User: The target is an (S)-ureidoglycine aminohydrolase cupin domain-containing protein.

Target sequence: MVSTTARIPKVTVADVELDDWTLPDEAITDGNPVAKGKLLWQSDDKRLANGVWSCEPGSFNWEYTWDETIYFIEGEAVITDQDGVSVTCRAGDLFYVPIGTMTHWKVVAPVRKAFHFRSDDPVII

Starting minibinder: QTEEEKIAEFKKEFKSLVKINKKLVKEGKITAEEGASVLKDLIIENKMPGYAHMDLKYLSRMLLKN

This is the structural model for those sequences.
């Protein structure tokens, strides 16, 4: 995690070494999507955070318990919501998933994303 | 014990506890929130950053799924 004493804490996203961010076995629906991530910053009240995440090809379900803004740095995924509406996200795409969205992710090519999330409640990480 | 061995043992224990807590929630013996708190405490106590992204809300909702 980057030091929080600077007014503008920064990392170069390409240089970030990611930790395992395990998908629960029950969330996995196809293949072996290996996910990794790292928080780069979190607000003092723990309601805001940003970071980097990656995932190898495969499919999984994920229900959003926070609002998340996502920028795809690399890869491709098809994200389908609870209404059956799909969005194909690729490198260069910026998108937003509001809290309460139930998604199915199909990671087609290895994904790397930057994200920022906001929660009404503190998120302990 | 190596770091990889600690992670593998934790993964096994976590999966087992999820299964147990889902059953207890379904039987009305604990609430989903109580089960989620136990799971989160386990993650924190074992210093498992790979599981840190599962917040209490996520864990609670996971325990309500079949």
């Amino acid at each position: 995690m980057v030091s929080t004493t600077a007014r503008i804490p920064k990392v170069t996203v390409a240089d970030v070494e990611l930790d395992d961010w395990t998908l629960p076995d029950e969330a996995i629906t196809d293949g072996n999507p290996v996910a990794k991530g790292k928080l780069l910053w979190q607000s003092d009240d723990k309601r805001l955070a940003n970071g980097v995440w990656s995932c190898e090809p495969g499919s999984f379900n994920w229900e959003y318990t926070w609002d998340e803004t996502i920028y795809f740095i690399e890869g491709e995924a098809v994200i389908t919501d609870q209404d059956g509406v799909s969005v194909t996200c690729r490198a260069g795409d910026l998108f937003y998933v509001p809290i309460g969205t139930m998604t199915h992710w199909k990671v087609v090519a290895p994904v790397r994303k930057a994200f920022h999330f906001r929660s009404d409640d503190p998120v302990i990480i | 014990q190596t770091e990889e061995e600690k992670i593998a043992e934790f993964k096994k224990e976590f999966k087992s506890l999820v299964k147990i807590n889902k059953k207890l929630v379904k039987e009305g013996k604990i609430t989903a929130e109580e089960g989620a708190s136990v799971l989160k405490d386990l993650i924190i106590e074992n210093k498992m950053p790979g599981y840190a992204h599962m917040d209490l809300k996520y864990l609670s909702r996971m325990l309500l799924k079949n």

Reply: Every structure and binding effect here is computed, and however plausible, none is a measurement.

User: What does H to Y at position 53 of the binder do?

Reply: It is predicted to weaken binding. This loop position trades an imidazole for a larger phenol ring, but neither design has a reliable placement on the target, so contacts cannot explain the result. The starting design remains the parent, the best so far and the base for further replacements.

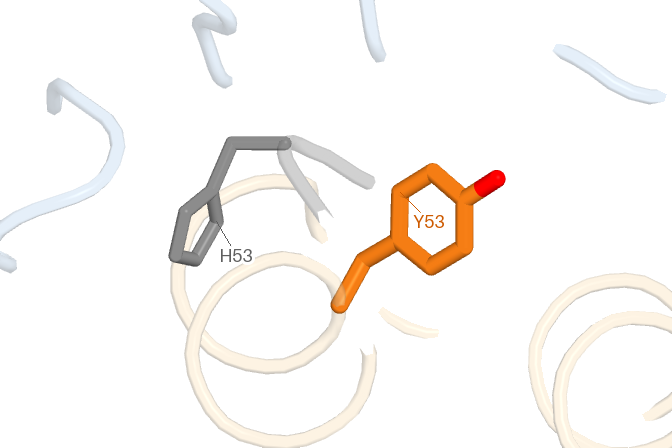
H to Y at position 53, with the old binder overlaid on the new pose and no target residue near enough to draw; close-ups show old side chains in gray, new ones in orange and target residues in blue. Each close-up shows one of several predicted models, with close polar atoms joined by dashes; the text counts only contacts that most of the models share.

User: What about V to P at position 38, I to E at position 44 and G to K at position 50?

Reply: Together they give a predicted loss, and the parent stays. The binding mode is still unresolved. Proline could disrupt the binder's second helix, which holds positions 38 and 44, and losing G50 could restrict the loop, but these effects cannot be separated.

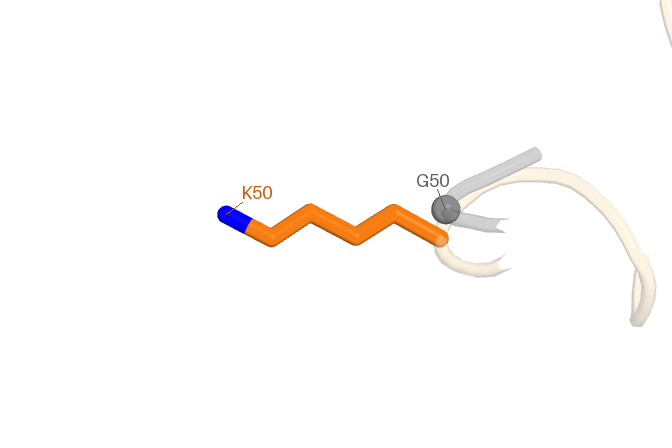
G to K at position 50, with the old binder overlaid on the new pose and no target residue in range.

User: And Y to H at position 51?

Reply: This replacement is predicted to destabilize the complex and is dropped. Histidine gives the loop a smaller, more polar ring, but with both poses uncertain, no particular contact accounts for the loss.

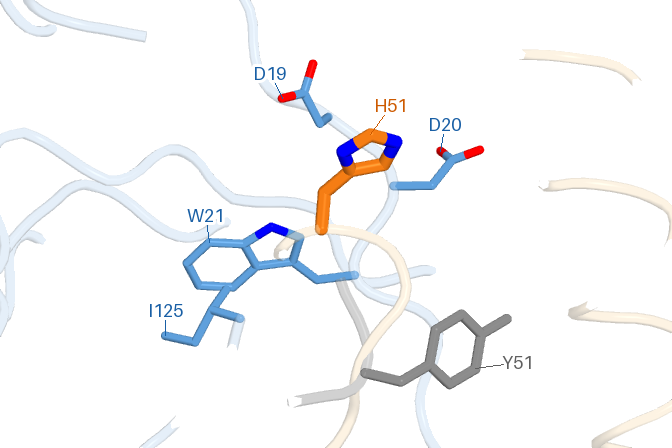
Y to H at position 51 near target D19, D20, W21 and I125, with the old binder overlaid on the new pose.

User: How does K to A at position 40 fare with G to Q at position 50 and Y to F at position 51?

Reply: The combination is predicted to weaken binding, so the parent is unchanged. It removes a charge from the second helix, and a flexible glycine and a hydroxyl from the loop. There is again no dependable interface to interpret.

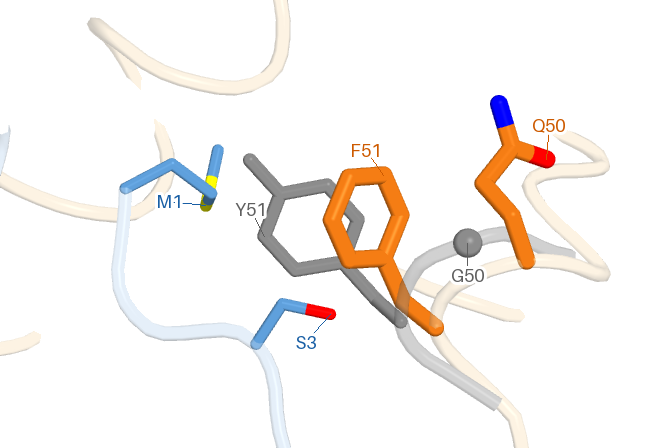
G to Q at position 50 and Y to F at position 51 near target M1 and S3, with the old binder overlaid on the new pose.

User: Suppose Y to F at position 51 comes with Y to E at position 58.

Reply: That pair is a predicted loss and is set aside. An acid takes the place of an aromatic ring in the third helix, but the binder's location stays uncertain and the cause is unclear.

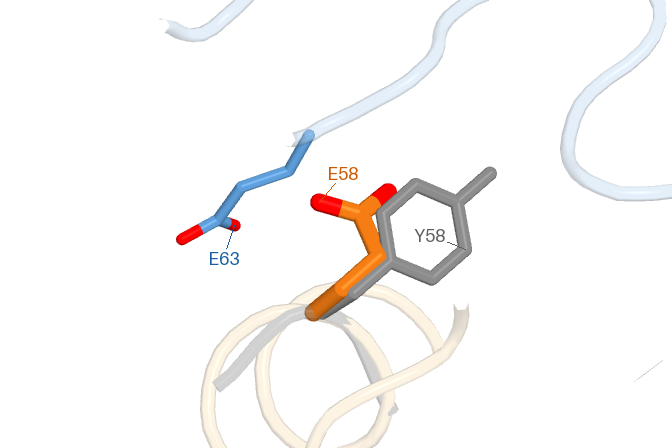
Y to E at position 58 near target E63, with the old binder overlaid on the new pose.

User: What follows from A to R at position 52, M to Y at position 54 and K to L at position 57?

Reply: They are predicted to destabilize the complex and are not kept. The loop gains bulk and the third helix loses a charge, with no trustworthy pose to show which matters.

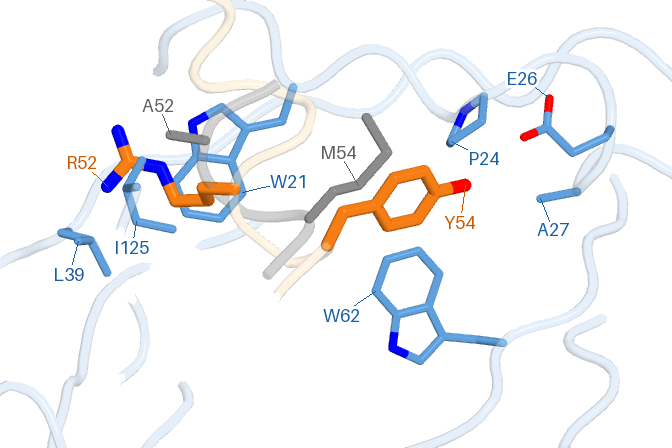
A to R at position 52 and M to Y at position 54, with target residues including W21, P24, W62 and I125.

User: What does R to Q at position 61 do?

Reply: It brings a large predicted gain, and this variant becomes the parent. The binder now has a well-defined pose. Its loop residues P49, A52 and H53 lie against a hydrophobic patch formed by the target's W21, W62, W66 and I125. Yet Q61, in the third helix, makes no consistent contact with the target, so its effect is presumably indirect.

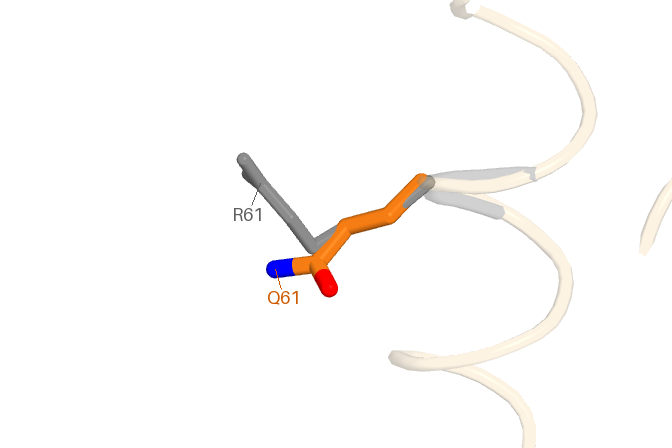
R to Q at position 61, with the old binder overlaid on the new pose and no target residue close enough to show.

User: How about P to A at position 49, D to P at position 55 and Y to L at position 58?

Reply: These are predicted to weaken binding sharply, and the parent stays. Binder P49 rests against target W21 and I125, whereas the smaller alanine reaches only W21. P55 keeps the contact with target T65, and L58 touches T65 as well as the original partner, E63.

Elsewhere, binder A52 leaves target W66, while binder I7 and H53 pick up D20 and P24. Poorer coverage of the hydrophobic patch may outweigh those additions, though no replacement is tested alone.

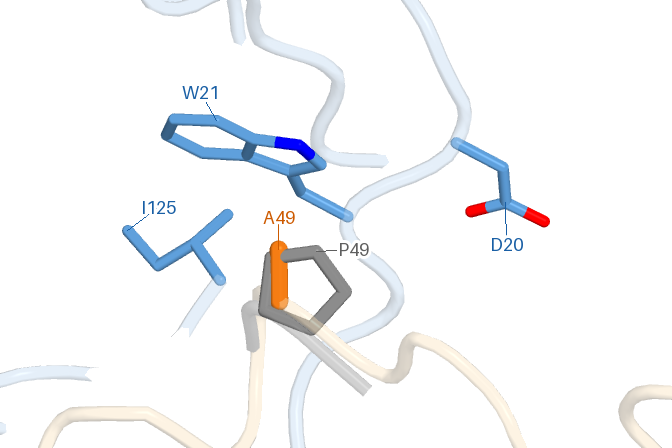
P to A at position 49, with target D20, W21 and I125.

User: And A to P at position 52 by itself?

Reply: A large predicted loss follows, so alanine stays. In the parent it sits against target W66 and I125, but with proline the binder has no reliable placement at all. Proline restricts the backbone and lacks an amide hydrogen, which may be incompatible with the shape this loop needs.

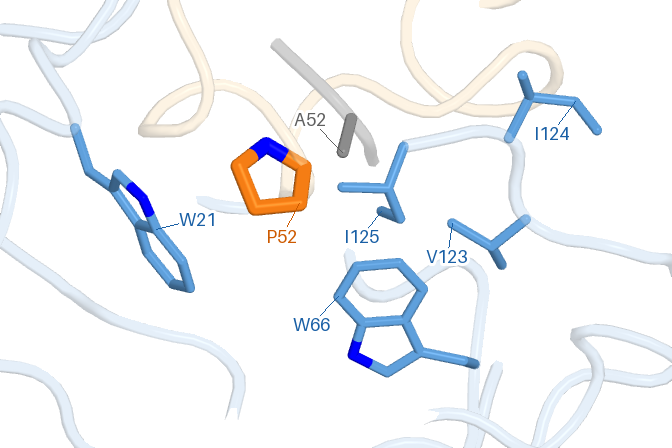
A to P at position 52, with target W21, W66, V123, I124 and I125.

User: What happens with I to D at position 44 and H to S at position 53?

Reply: The pair is predicted to stabilize the complex, and both replacements enter the parent. D44 touches target I124, as isoleucine does. S53 retains histidine's contacts with target W62 and W66 and the backbone hydrogen bond to T65, so those do not need a ring.

The new interactions are in the first helix, where binder K11 meets target T22 and hydrogen bonds to it and to the backbone of L23. The smaller serine may let the binder settle more closely, but the credit belongs to the pair.

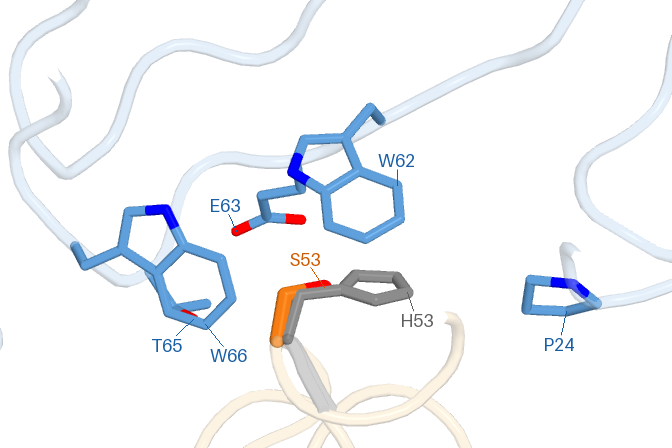
H to S at position 53, with target P24, W62, E63, T65 and W66.

User: What about Y to F at position 58?

Reply: It is predicted to destabilize the complex greatly and is not adopted. Tyrosine lies against target E63, while phenylalanine ends up by N61, Q82, M102 and T103 in a different pose. Only a hydroxyl is removed, which suggests that a polar tip suits the acidic surroundings, although no hydrogen bond from it is evident.

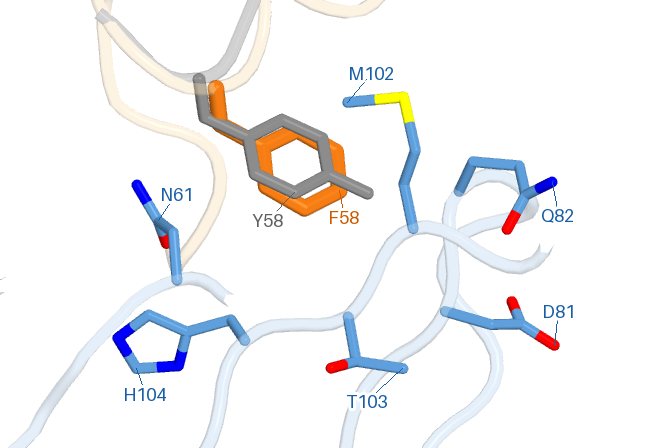
Y to F at position 58 near target N61, Q82, M102 and T103, with the old binder overlaid on the new pose.

User: How do I to Y at position 7, K to R at position 15 and Y to F at position 51 fare?

Reply: They amount to a large predicted loss, leaving the parent as it is. In the parent, I7 contacts target D20 and T22, K15 lies along D25 and E26 with a salt bridge to D25, and Y51 covers P24. The variant binds elsewhere in the model, with Y7 grazing target V78, R15 against V85 and F51 against S86. Keeping the positive charge at position 15 is evidently not enough to hold the pose through all three changes.

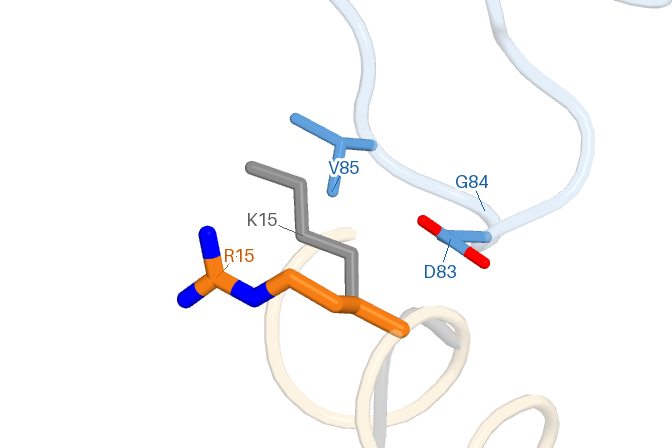
K to R at position 15 near target D83, G84 and V85, with the old binder overlaid on the new pose.

User: And D to N at position 55, K to S at position 57 and Q to R at position 61?

Reply: This variant is predicted to strengthen binding and becomes the parent. N55 keeps the contact with target T65, and position 57 has no lasting target contact before or after. R61 forms a salt bridge with target E63 that glutamine cannot, while binder A52 loses its contact with W66.

The bridge is a plausible contributor, as is removing an acid from this side of the interface. However, the starting design also has R61 and no settled pose, so arginine's value seems to depend on the surrounding residues.

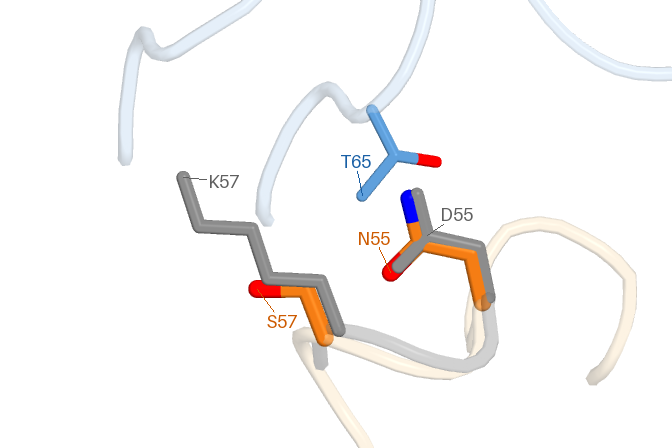
D to N at position 55 and K to S at position 57, with target T65.

User: What do I to E at position 7 and P to E at position 49 do?

Reply: They are predicted to weaken binding severely and are discarded. I7's contacts with target D20 and T22 and P49's with W21 and I125 give way to an uncertain pose. One glutamate would sit near an aspartate and the other against hydrophobic side chains, so either could be at fault.

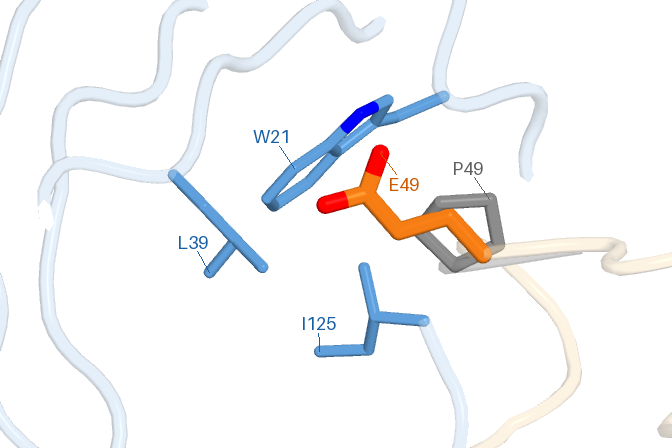
P to E at position 49 near target W21, L39 and I125, with the variant overlaid on the parent's pose.

User: What about I to V at position 7, K to Y at position 15 and R to V at position 61?

Reply: The result is a large predicted loss, and the parent stands. The variant has no dependable binding mode. Tyrosine and valine cannot replace the salt bridges from binder K15 to target D25 and from R61 to E63, and V7 offers less surface to D20 and T22. The lost charges probably matter, though their share is unknown.

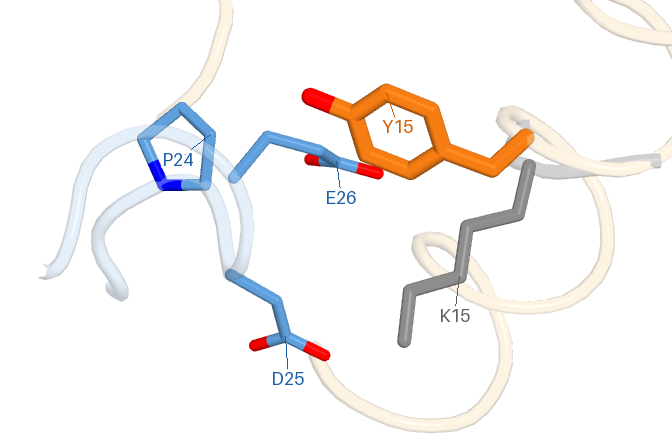
K to Y at position 15 near target P24, D25 and E26, with the variant overlaid on the parent's pose.

User: And P to R at position 49 with R to N at position 61?

Reply: That is predicted to destabilize the complex, so neither is kept. R49 still lies against target W21 and I125, but the short, neutral N61 gives up the bridge to E63. Binder K11 also loses its packing against T22 and its hydrogen bond to the L23 backbone. These missing interactions could explain the loss, without singling out either replacement.

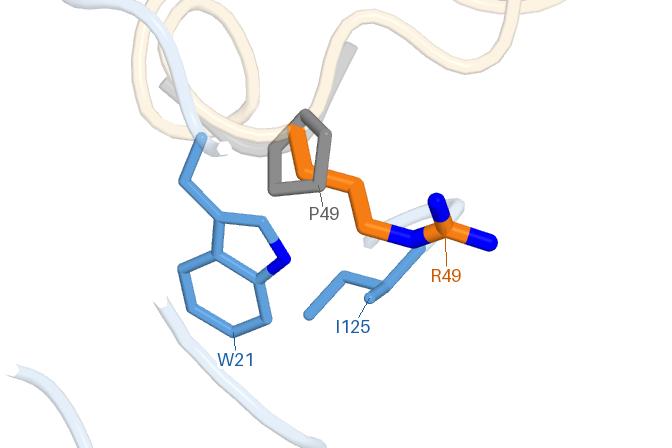
P to R at position 49, with target W21 and I125.

User: Which design is best overall?

Reply: It is the current parent, with D44, S53, N55 and S57, and with position 61 back at its original arginine. It shows a large predicted gain over the start and a well-defined modelled interface.

Final sequence: QTEEEKIAEFKKEFKSLVKINKKLVKEGKITAEEGASVLKDLIDENKMPGYASMNLSYLSRMLLKN

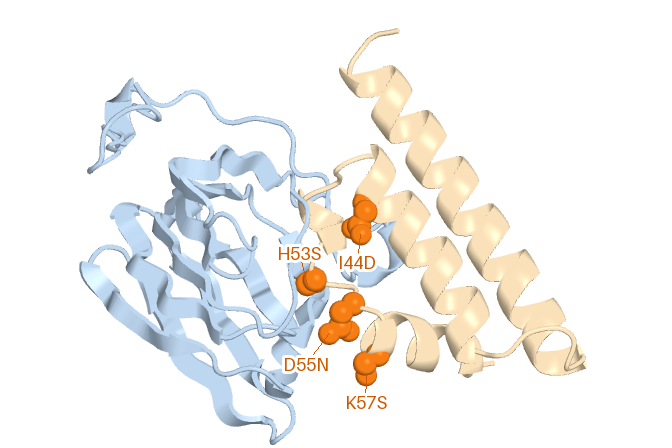
The whole final complex, with the target in pale blue, the binder in pale orange and side chains that differ from the start as orange spheres.

User: What does this target want from a binder?

Reply: The predictions favor a closely fitting loop flanked by positive charges. In the binder's loop, P49 covers target W21 and I125, Y51 and M54 offer broad or hydrophobic side chains to P24, and a small S53 sits against W62 and W66 with a backbone hydrogen bond to T65. N55 also meets T65, and D44 in the second helix touches I124.

In the first helix, they favor I7 against target D20 and T22, with K11 and K15 forming salt bridges to D25 and K11 also hydrogen bonding to T22 and L23. In the third, they favor Y58 against E63 and, in this sequence, R61 bridging to it.

The clearest things to avoid are proline at position 52 and phenylalanine at position 58, each a large predicted loss alone. Combinations that put acids at positions 7 and 49, or remove the positive charges at both 15 and 61, are also strongly disfavored.